Student: The target is a DNA-binding transcriptional regulator of the ArsR family: MVADPLSQVFSALADPTRRDIVARLAVADATVGELAAPYDVTVQAVSKHLKVLEDAGLVSRSREAQRRPVHLEAEVFDLMTKWIERYRRQAEERYRRLDDVLRDMPDDVRPDNPSQEGSPP

The starting minibinder is: QNFLEKIKGMSPLETLRYLSKMLRAIKEFAKFIRKARKEGLSYEEAVEKYKEEEPEKYKEFEEIVFNQ

Predicted structure:
């Protein structure tokens, strides 16, 4: 179902309620009841949102505590931020370098030319 | 229906920039609120302090988190 980490992060953070939940957990751990307390979300709705965040690796639940607080995975959060920024930079550099190379190349040697061993289908 | 309809019209690179900006905004928000709460402010008081002391960062956070 989930294909790659980028799609998982997009899905997890697409919803403004989930963004608010993450922002609150970034400040302090909270139980499901504490996250639902503002009356603009139900406990069931919060639990559904937390499942999505948990599947993306952004939050976890305590396995041992009686209150079962929800924790933001701060190190995962930081790693995802850095990974996304690196991907962004690589995509921008790849586009710029390809544009420069294509400007100086004849059409028959472009990167989609199957020079290795295969021929075009 | 799915996530991509919410960001319809964005390139993959634009989407990556948006997510990177979002995650940084949340991180900066949380850092400020924790500090203010250690100083004795409530969550709501800390948010108001953030608005007053870091208006550009709060604007970014508000746009990213609360934008419908």
């Amino acid at each position: 179902m989930v294909a790659d980490p980028l799609s998982q992060v997009f899905s997890a953070l697409a919803d403004p309620t989930r963004r608010d939940i993450v922002a609150r957990l970034a400040v302090a751990d909270a139980t499901v009841g504490e996250l639902a307390a503002p009356y603009d979300v139900t406990v069931q709705a919060v639990s559904k949102h937390l499942k999505v965040l948990e599947d993306a690796g952004l939050v976890s639940r305590s396995r041992e505590a009686q209150r079962r607080p929800v924790h933001l995975e701060a190190e995962v959060f930081d790693l995802m931020t850095k990974w996304i920024e690196r991907y962004r930079r690589q995509a921008e550099e790849r586009y710029r370098r390809l544009d420069d190379v294509l400007r100086d190349m004849p059409d028959d040697v472009r990167p989609d030319n199957p020079s290795q061993e295969g021929s075009p289908p | 229906q799915n996530f991509l309809e919410k960001i319809k019209g964005m390139s993959p690179l634009e989407t990556l920039r948006y997510l990177s900006k979002m995650l940084r905004a949340i991180k900066e928000f949380a850092k400020f609120i924790r500090k203010a709460r250690k100083e004795g402010l409530s969550y709501e008081e800390a948010v108001e302090k953030y608005k007053e002391e870091e208006p550009e960062k709060y604007k970014e956070f508000e746009e990213i988190v609360f934008n419908q």

Where do they meet?

Tutor: Binder helix 2 lies across a largely helical site, including hydrophobic target residues F10, L13, V27, F77 and I84 and charged D78, E85, R88 and E92. Binder helix 1 reaches target F10, and helix 4 meets target R19, D20 and A23. All structures and binding outcomes here are computed, not measured.

Student: With the starting design as our template, does R17N+F61L+V65Y hurt binding?

Tutor: Yes, the prediction is far worse, with no reliable pose. N17 cannot keep arginine's salt bridge to target E92, and the other mutations reshape the packing against target R19, D20 and A23. Any could be responsible.

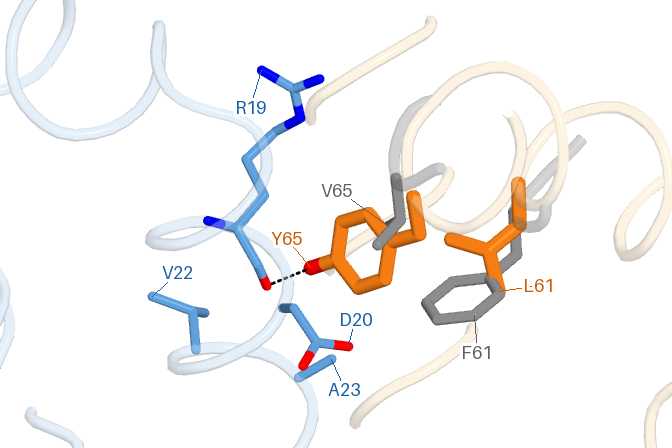
V65Y and F61L near target R19, D20 and A23, with old side chains gray, new ones orange and target residues blue. Only one of the repeated predictions is pictured each time, with dashes for its possible hydrogen bonds; only those that persist from model to model count as bonds in the text.

Student: Is K6R+R24N+V65K worth trying?

Tutor: Probably not; binding is predicted to fall, and the pose is uncertain. Binder K6 has no steady contact, but N24 forfeits the salt bridge to target E85, and K65 may be repelled by target R19.

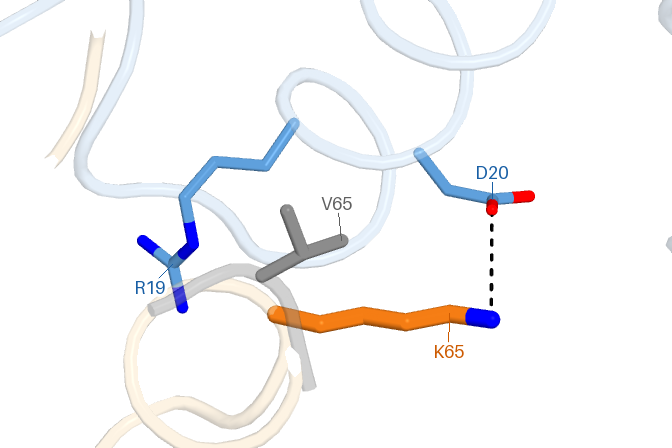
V65K beside target R19 and D20.

Student: Is binding worse or better with T15A+L19N+V65L?

Tutor: Far worse, as modelled, with no dependable placement. Binder L19 rests on target F10 and I84, a greasy surface that plausibly suits asparagine poorly, though the mutations at 15 and 65 also alter contacts.

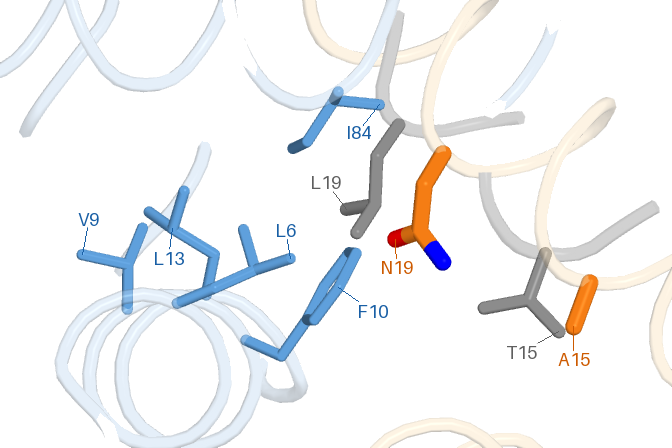
L19N and T15A near target F10, L13 and I84.

Student: Does L13E+R17K+F29Y sacrifice binding strength?

Tutor: Yes, predicted strength drops, and the pose is unresolved. Binder L13 lies against target R88 and E92, so glutamate there might repel E92. Lysine may also reach E92 less well than R17, while Y29 brings a hydroxyl toward nonpolar target V27.

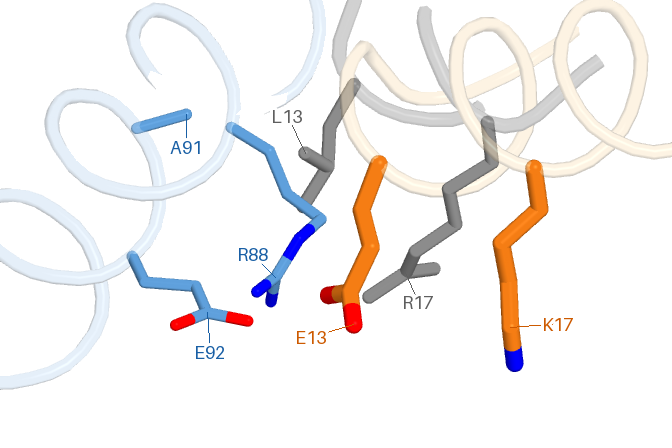
L13E and R17K near target R88 and E92.

Student: F61Y+I64E would impair recognition. True?

Tutor: Not true; predicted recognition stays steady. Y61 covers target A23 as phenylalanine does. Position 64 loses its backbone hydrogen bond to target R19, while binder I7 gains contact with target F10. The template stays.

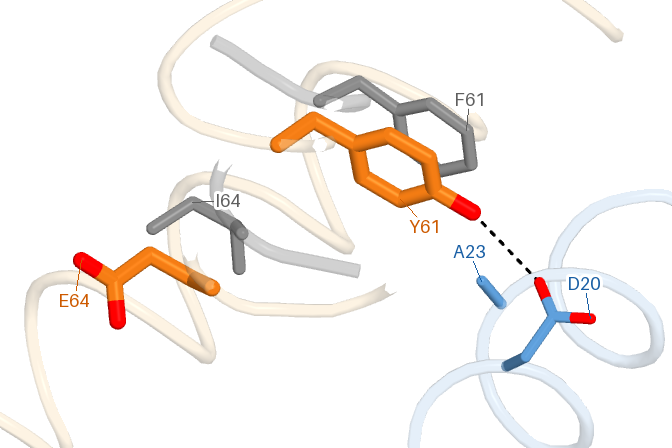
F61Y and I64E near target D20 and A23.

Student: Is R34K+V65E a tighter or looser binder than the template?

Tutor: Much looser, in the prediction, without a trustworthy pose. Lysine may not reproduce R34's hydrogen bond to the backbone of target A26, and E65 puts negative charge near target D20.

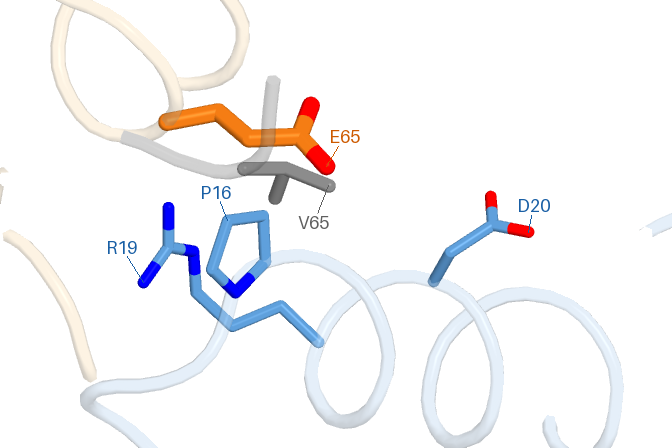
V65E beside target P16, R19 and D20.

Student: Does T15A+S20L+N67R hurt binding?

Tutor: No, it is predicted to help. Position 20 trades a hydrogen bond to target E85 for packing against T81, I84 and E85. A15 still touches target F10, and R67 makes a backbone hydrogen bond to target R19. Extra buried surface may contribute, but no mutation is isolated. This becomes the template.

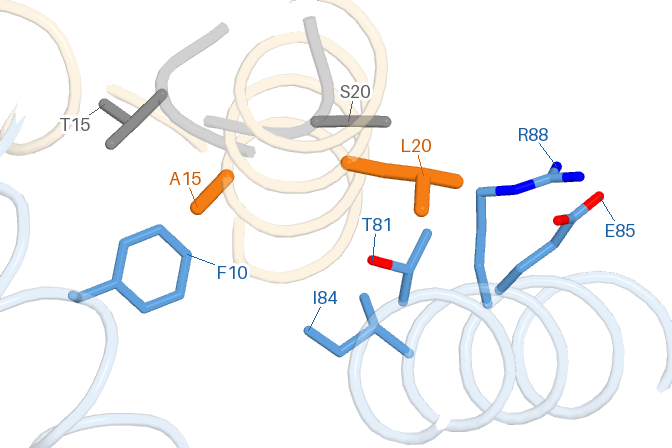
S20L and T15A with target F10, T81, I84 and E85.

Student: Would L4E+A30G be worthwhile?

Tutor: Not for binding; no change is expected. Position 4 stays clear of the target. Without alanine's methyl, G30 only grazes target A26 and V27, and some helix 4 contacts lapse, apparently at little cost. We keep the template.

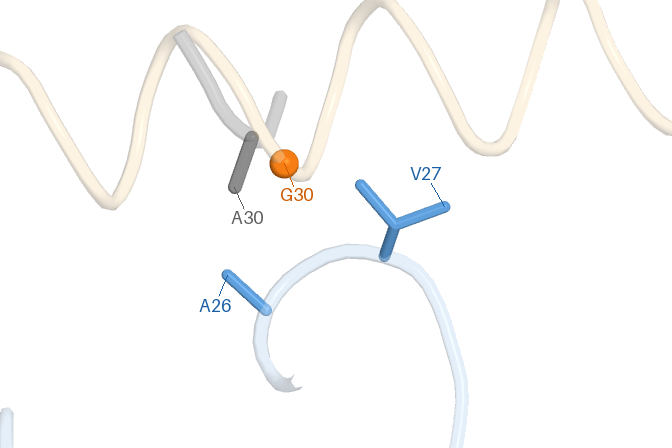
A30G beside target A26 and V27.

Student: Worse or better with L20N+F66L?

Tutor: Better, by prediction. N20 gives up leucine's packing and just brushes target I84, which binder L16 now contacts. L66 meets target D20 as phenylalanine did. These contacts don't readily explain the gain, but both mutations enter the template.

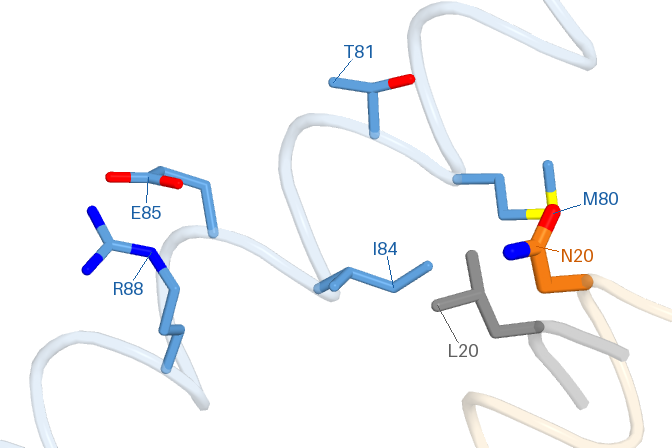
L20N near target T81, I84 and E85.

Student: Does A30G+I33A+R67N cost binding strength?

Tutor: Yes, a large loss is predicted. A33 still touches target V27, but G30 hardly reaches target A26. Despite new contacts elsewhere, binder A15, I26 and L66 lose target F10, A23 and D20, respectively. Shrinking two side chains a helical turn apart may shift how the helix sits.

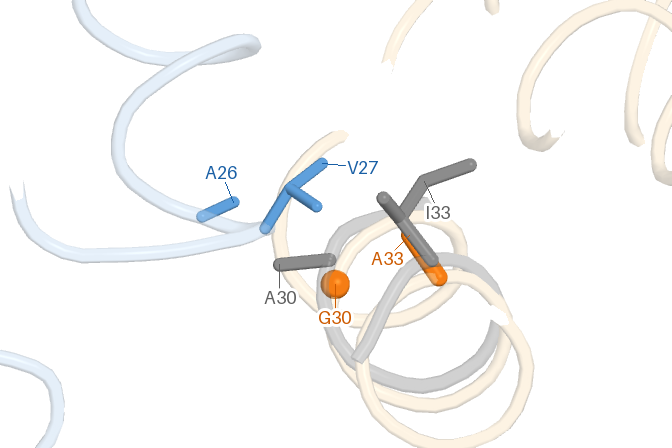
A30G and I33A near target A26 and V27, with the old binder laid onto the new pose.

Student: Suppose I say L4E+N20L impairs recognition.

Tutor: The model disagrees; recognition holds steady. L20 packs against target T81, I84, E85 and R88, while position 4 moves from target F10 to A14. Broader contact at 20 brings no net gain here, so the template keeps N20.

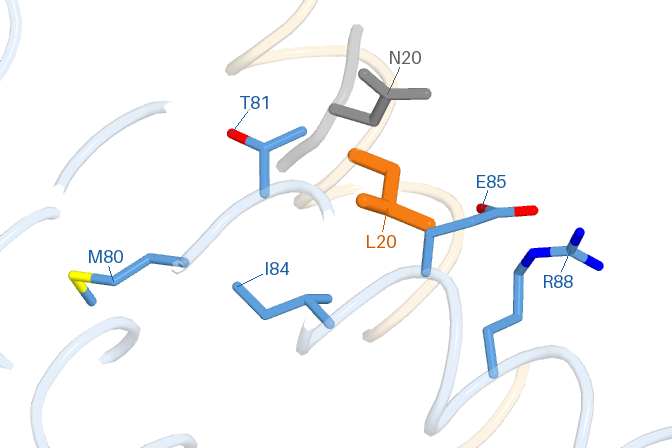
N20L near target T81, I84, E85 and R88.

Student: Tighter or looser with F3Y+A15N+F29M?

Tutor: Far looser, as computed, with no settled pose. Binder F3 and A15 both lean on target F10, so added polar groups may suit that patch badly. M29 also removes the ring resting on target A23.

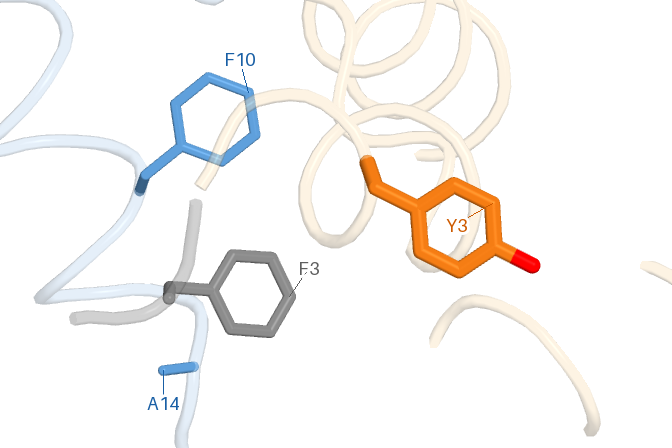
F3Y near target F10 and A14, with the variant laid onto the earlier design's pose.

Student: Does L19M+F61Y+V65A harm binding?

Tutor: Yes, severely, in the prediction. M19 keeps target F10 but exchanges V9 for I84. Y61 adds a hydrogen bond to target D20, and A65 loses the backbone hydrogen bond to target R19. Binder M22 also leaves target L13. Since F61Y was tolerated earlier, suspicion falls more on the other two.

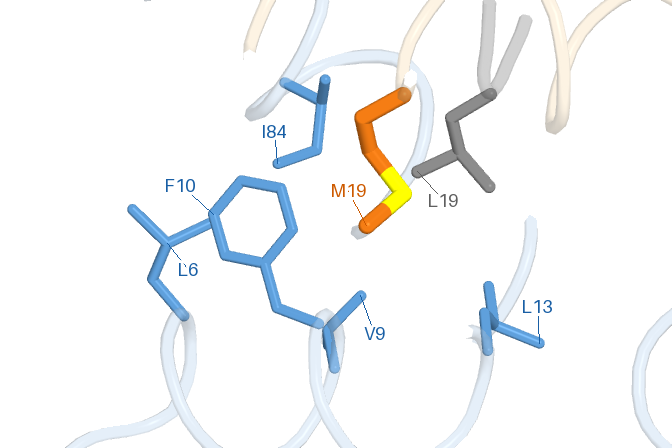
L19M among target V9, F10, L13 and I84.

Student: I'm considering L16P+V65D+Q68W. Worth it?

Tutor: Probably not; predicted binding falls steeply, and no convincing pose emerges. Binder L16 nestles against target L6, I84 and Y87, and proline could both remove that packing and distort helix 2. D65 also brings a like charge near target D20.

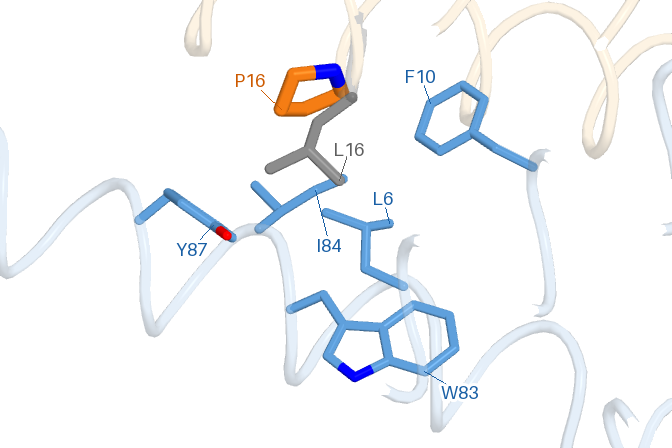
L16P near target L6, I84 and Y87, with the variant laid onto the earlier design's pose.

Student: Is binding worse or better with Q1R+F61I?

Tutor: Much worse, as modelled, and the placement is unreliable. Binder Q1 has no steady contact, whereas F61 covers target A23. F61L also appeared in a losing candidate and F61Y in a neutral one, so the aromatic ring may matter.

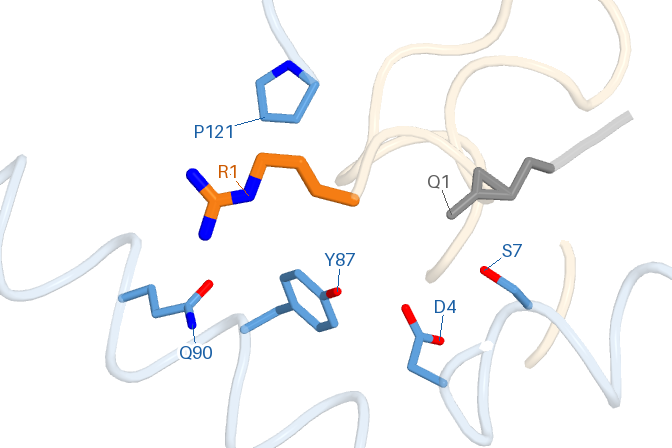
Q1R near target D4, S7 and Y87, with the variant laid onto the earlier design's pose.

Student: Does L4F+M10I sacrifice strength?

Tutor: No, predicted strength is preserved. F4 touches target A14 instead of F10, which binder L16 picks up, and position 10 remains off the interface. Both positions seem permissive; the template stands.

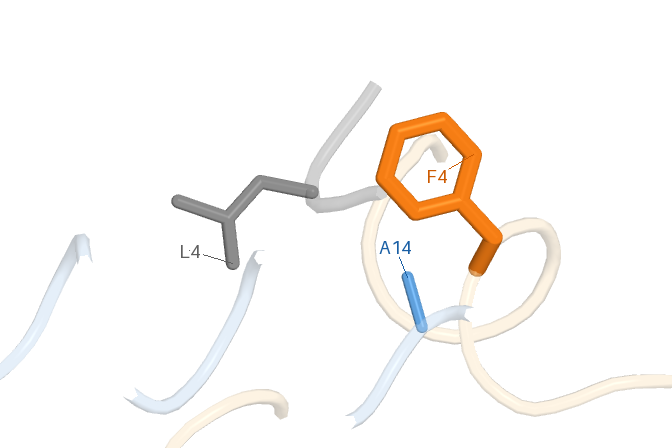
L4F beside target A14, with the old binder laid onto the new pose.

Student: N20L+I33A+R67N would impair recognition. True?

Tutor: Not true; recognition is predicted to improve, making this the template. L20 packs on target I84, E85 and R88, and binder R24 gains a salt bridge to E85. Binder A33 and F29 both meet target A26 and V27, while N67 only skims target R19. The same I33A+R67N fared badly alongside A30G, so keeping A30, restoring L20, or both seem to matter.

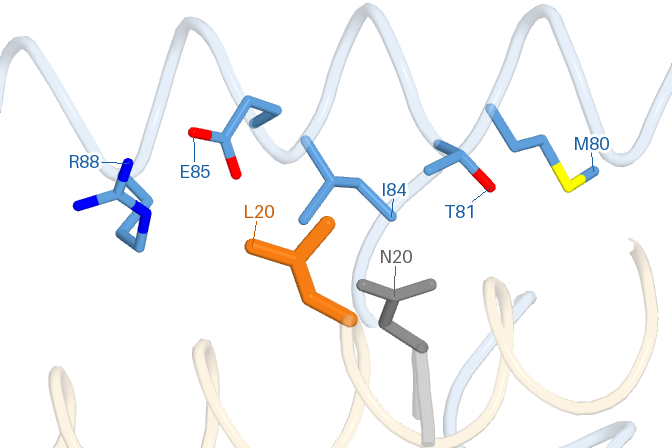
N20L with target I84, E85 and R88.

Student: Relative to that template, is R17E+R37K+E44K tighter or looser?

Tutor: Looser, by prediction. E17 switches its salt bridge from target E92 to R88. K37 keeps the bridge to target D29 but loses arginine's hydrogen bonds to the backbone of target L25 and A26. K44 abandons the bridge to target R24. Those lost links plausibly add up.

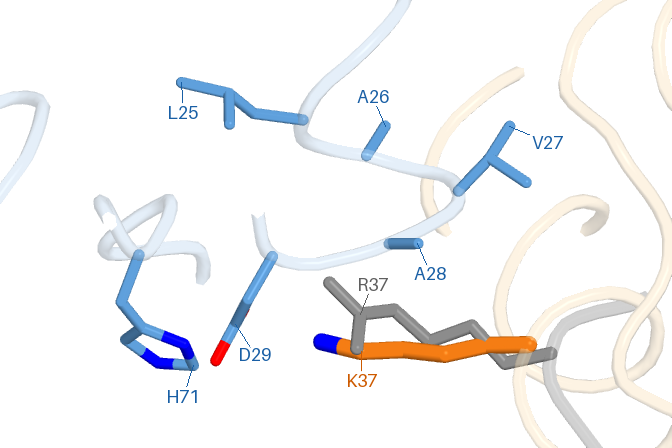
R37K near target L25, A26, V27 and D29.

Student: Does A30L+E44A+Q68W hurt binding?

Tutor: No, predicted binding is essentially unchanged. L30 extends from target A26 to L72, A74 and F77, and W68 makes a backbone hydrogen bond to target R19. A44 loses the salt bridge to target R24, and binder R17 leaves target R88. Gains and losses may cancel, so the template stays.

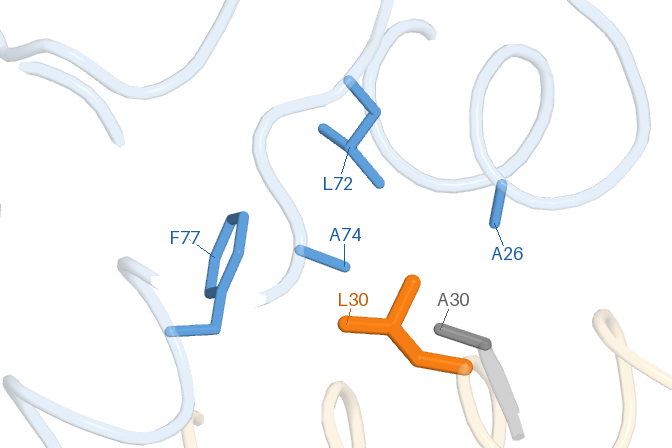
A30L among target A26, L72, A74 and F77.

Student: Which design is best overall?

Tutor: The template carrying T15A+S20L+I33A+F66L relative to the start, with position 67 back to asparagine. Its predicted binding is far better than the starting design's, and its modelled interface is confident: QNFLEKIKGMSPLEALRYLLKMLRAIKEFAKFARKARKEGLSYEEAVEKYKEEEPEKYKEFEEIVLNQ

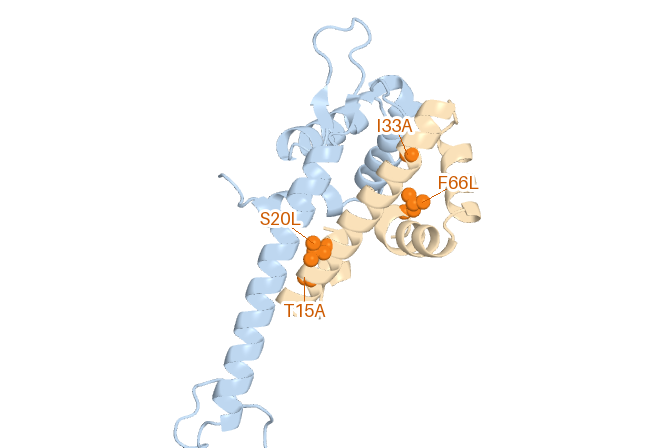
The final complex, with the target pale blue, the binder pale orange and side chains that differ from the start as orange spheres.

Student: So what does this target want from a binder?

Tutor: The predictions favor a hydrophobic face on helix 2. Binder L16, L19, L20, M22, L23 and I26 cover the surface formed by target F10, L13, F77 and I84, with binder F3 and A15 also on F10. Position 20 accepts asparagine too. Binder F29 and a small A33 meet target A26 and V27.

Around that face, they favor complementary charges: binder R17 with target E92, R24 with E85, K27 with D78, and R37 with D29 and the nearby backbone. Binder E44 pairs with target R24 but appears dispensable in some settings. On helix 4, keep an aromatic residue at 61 and valine at 65; every candidate replacing V65 fared worse, though always with other mutations.

The predictions argue against polar residues facing target F10, proline in helix 2, and shrinking binder positions 30 and 33 together. Because mutations came in groups, each of these preferences remains an inference.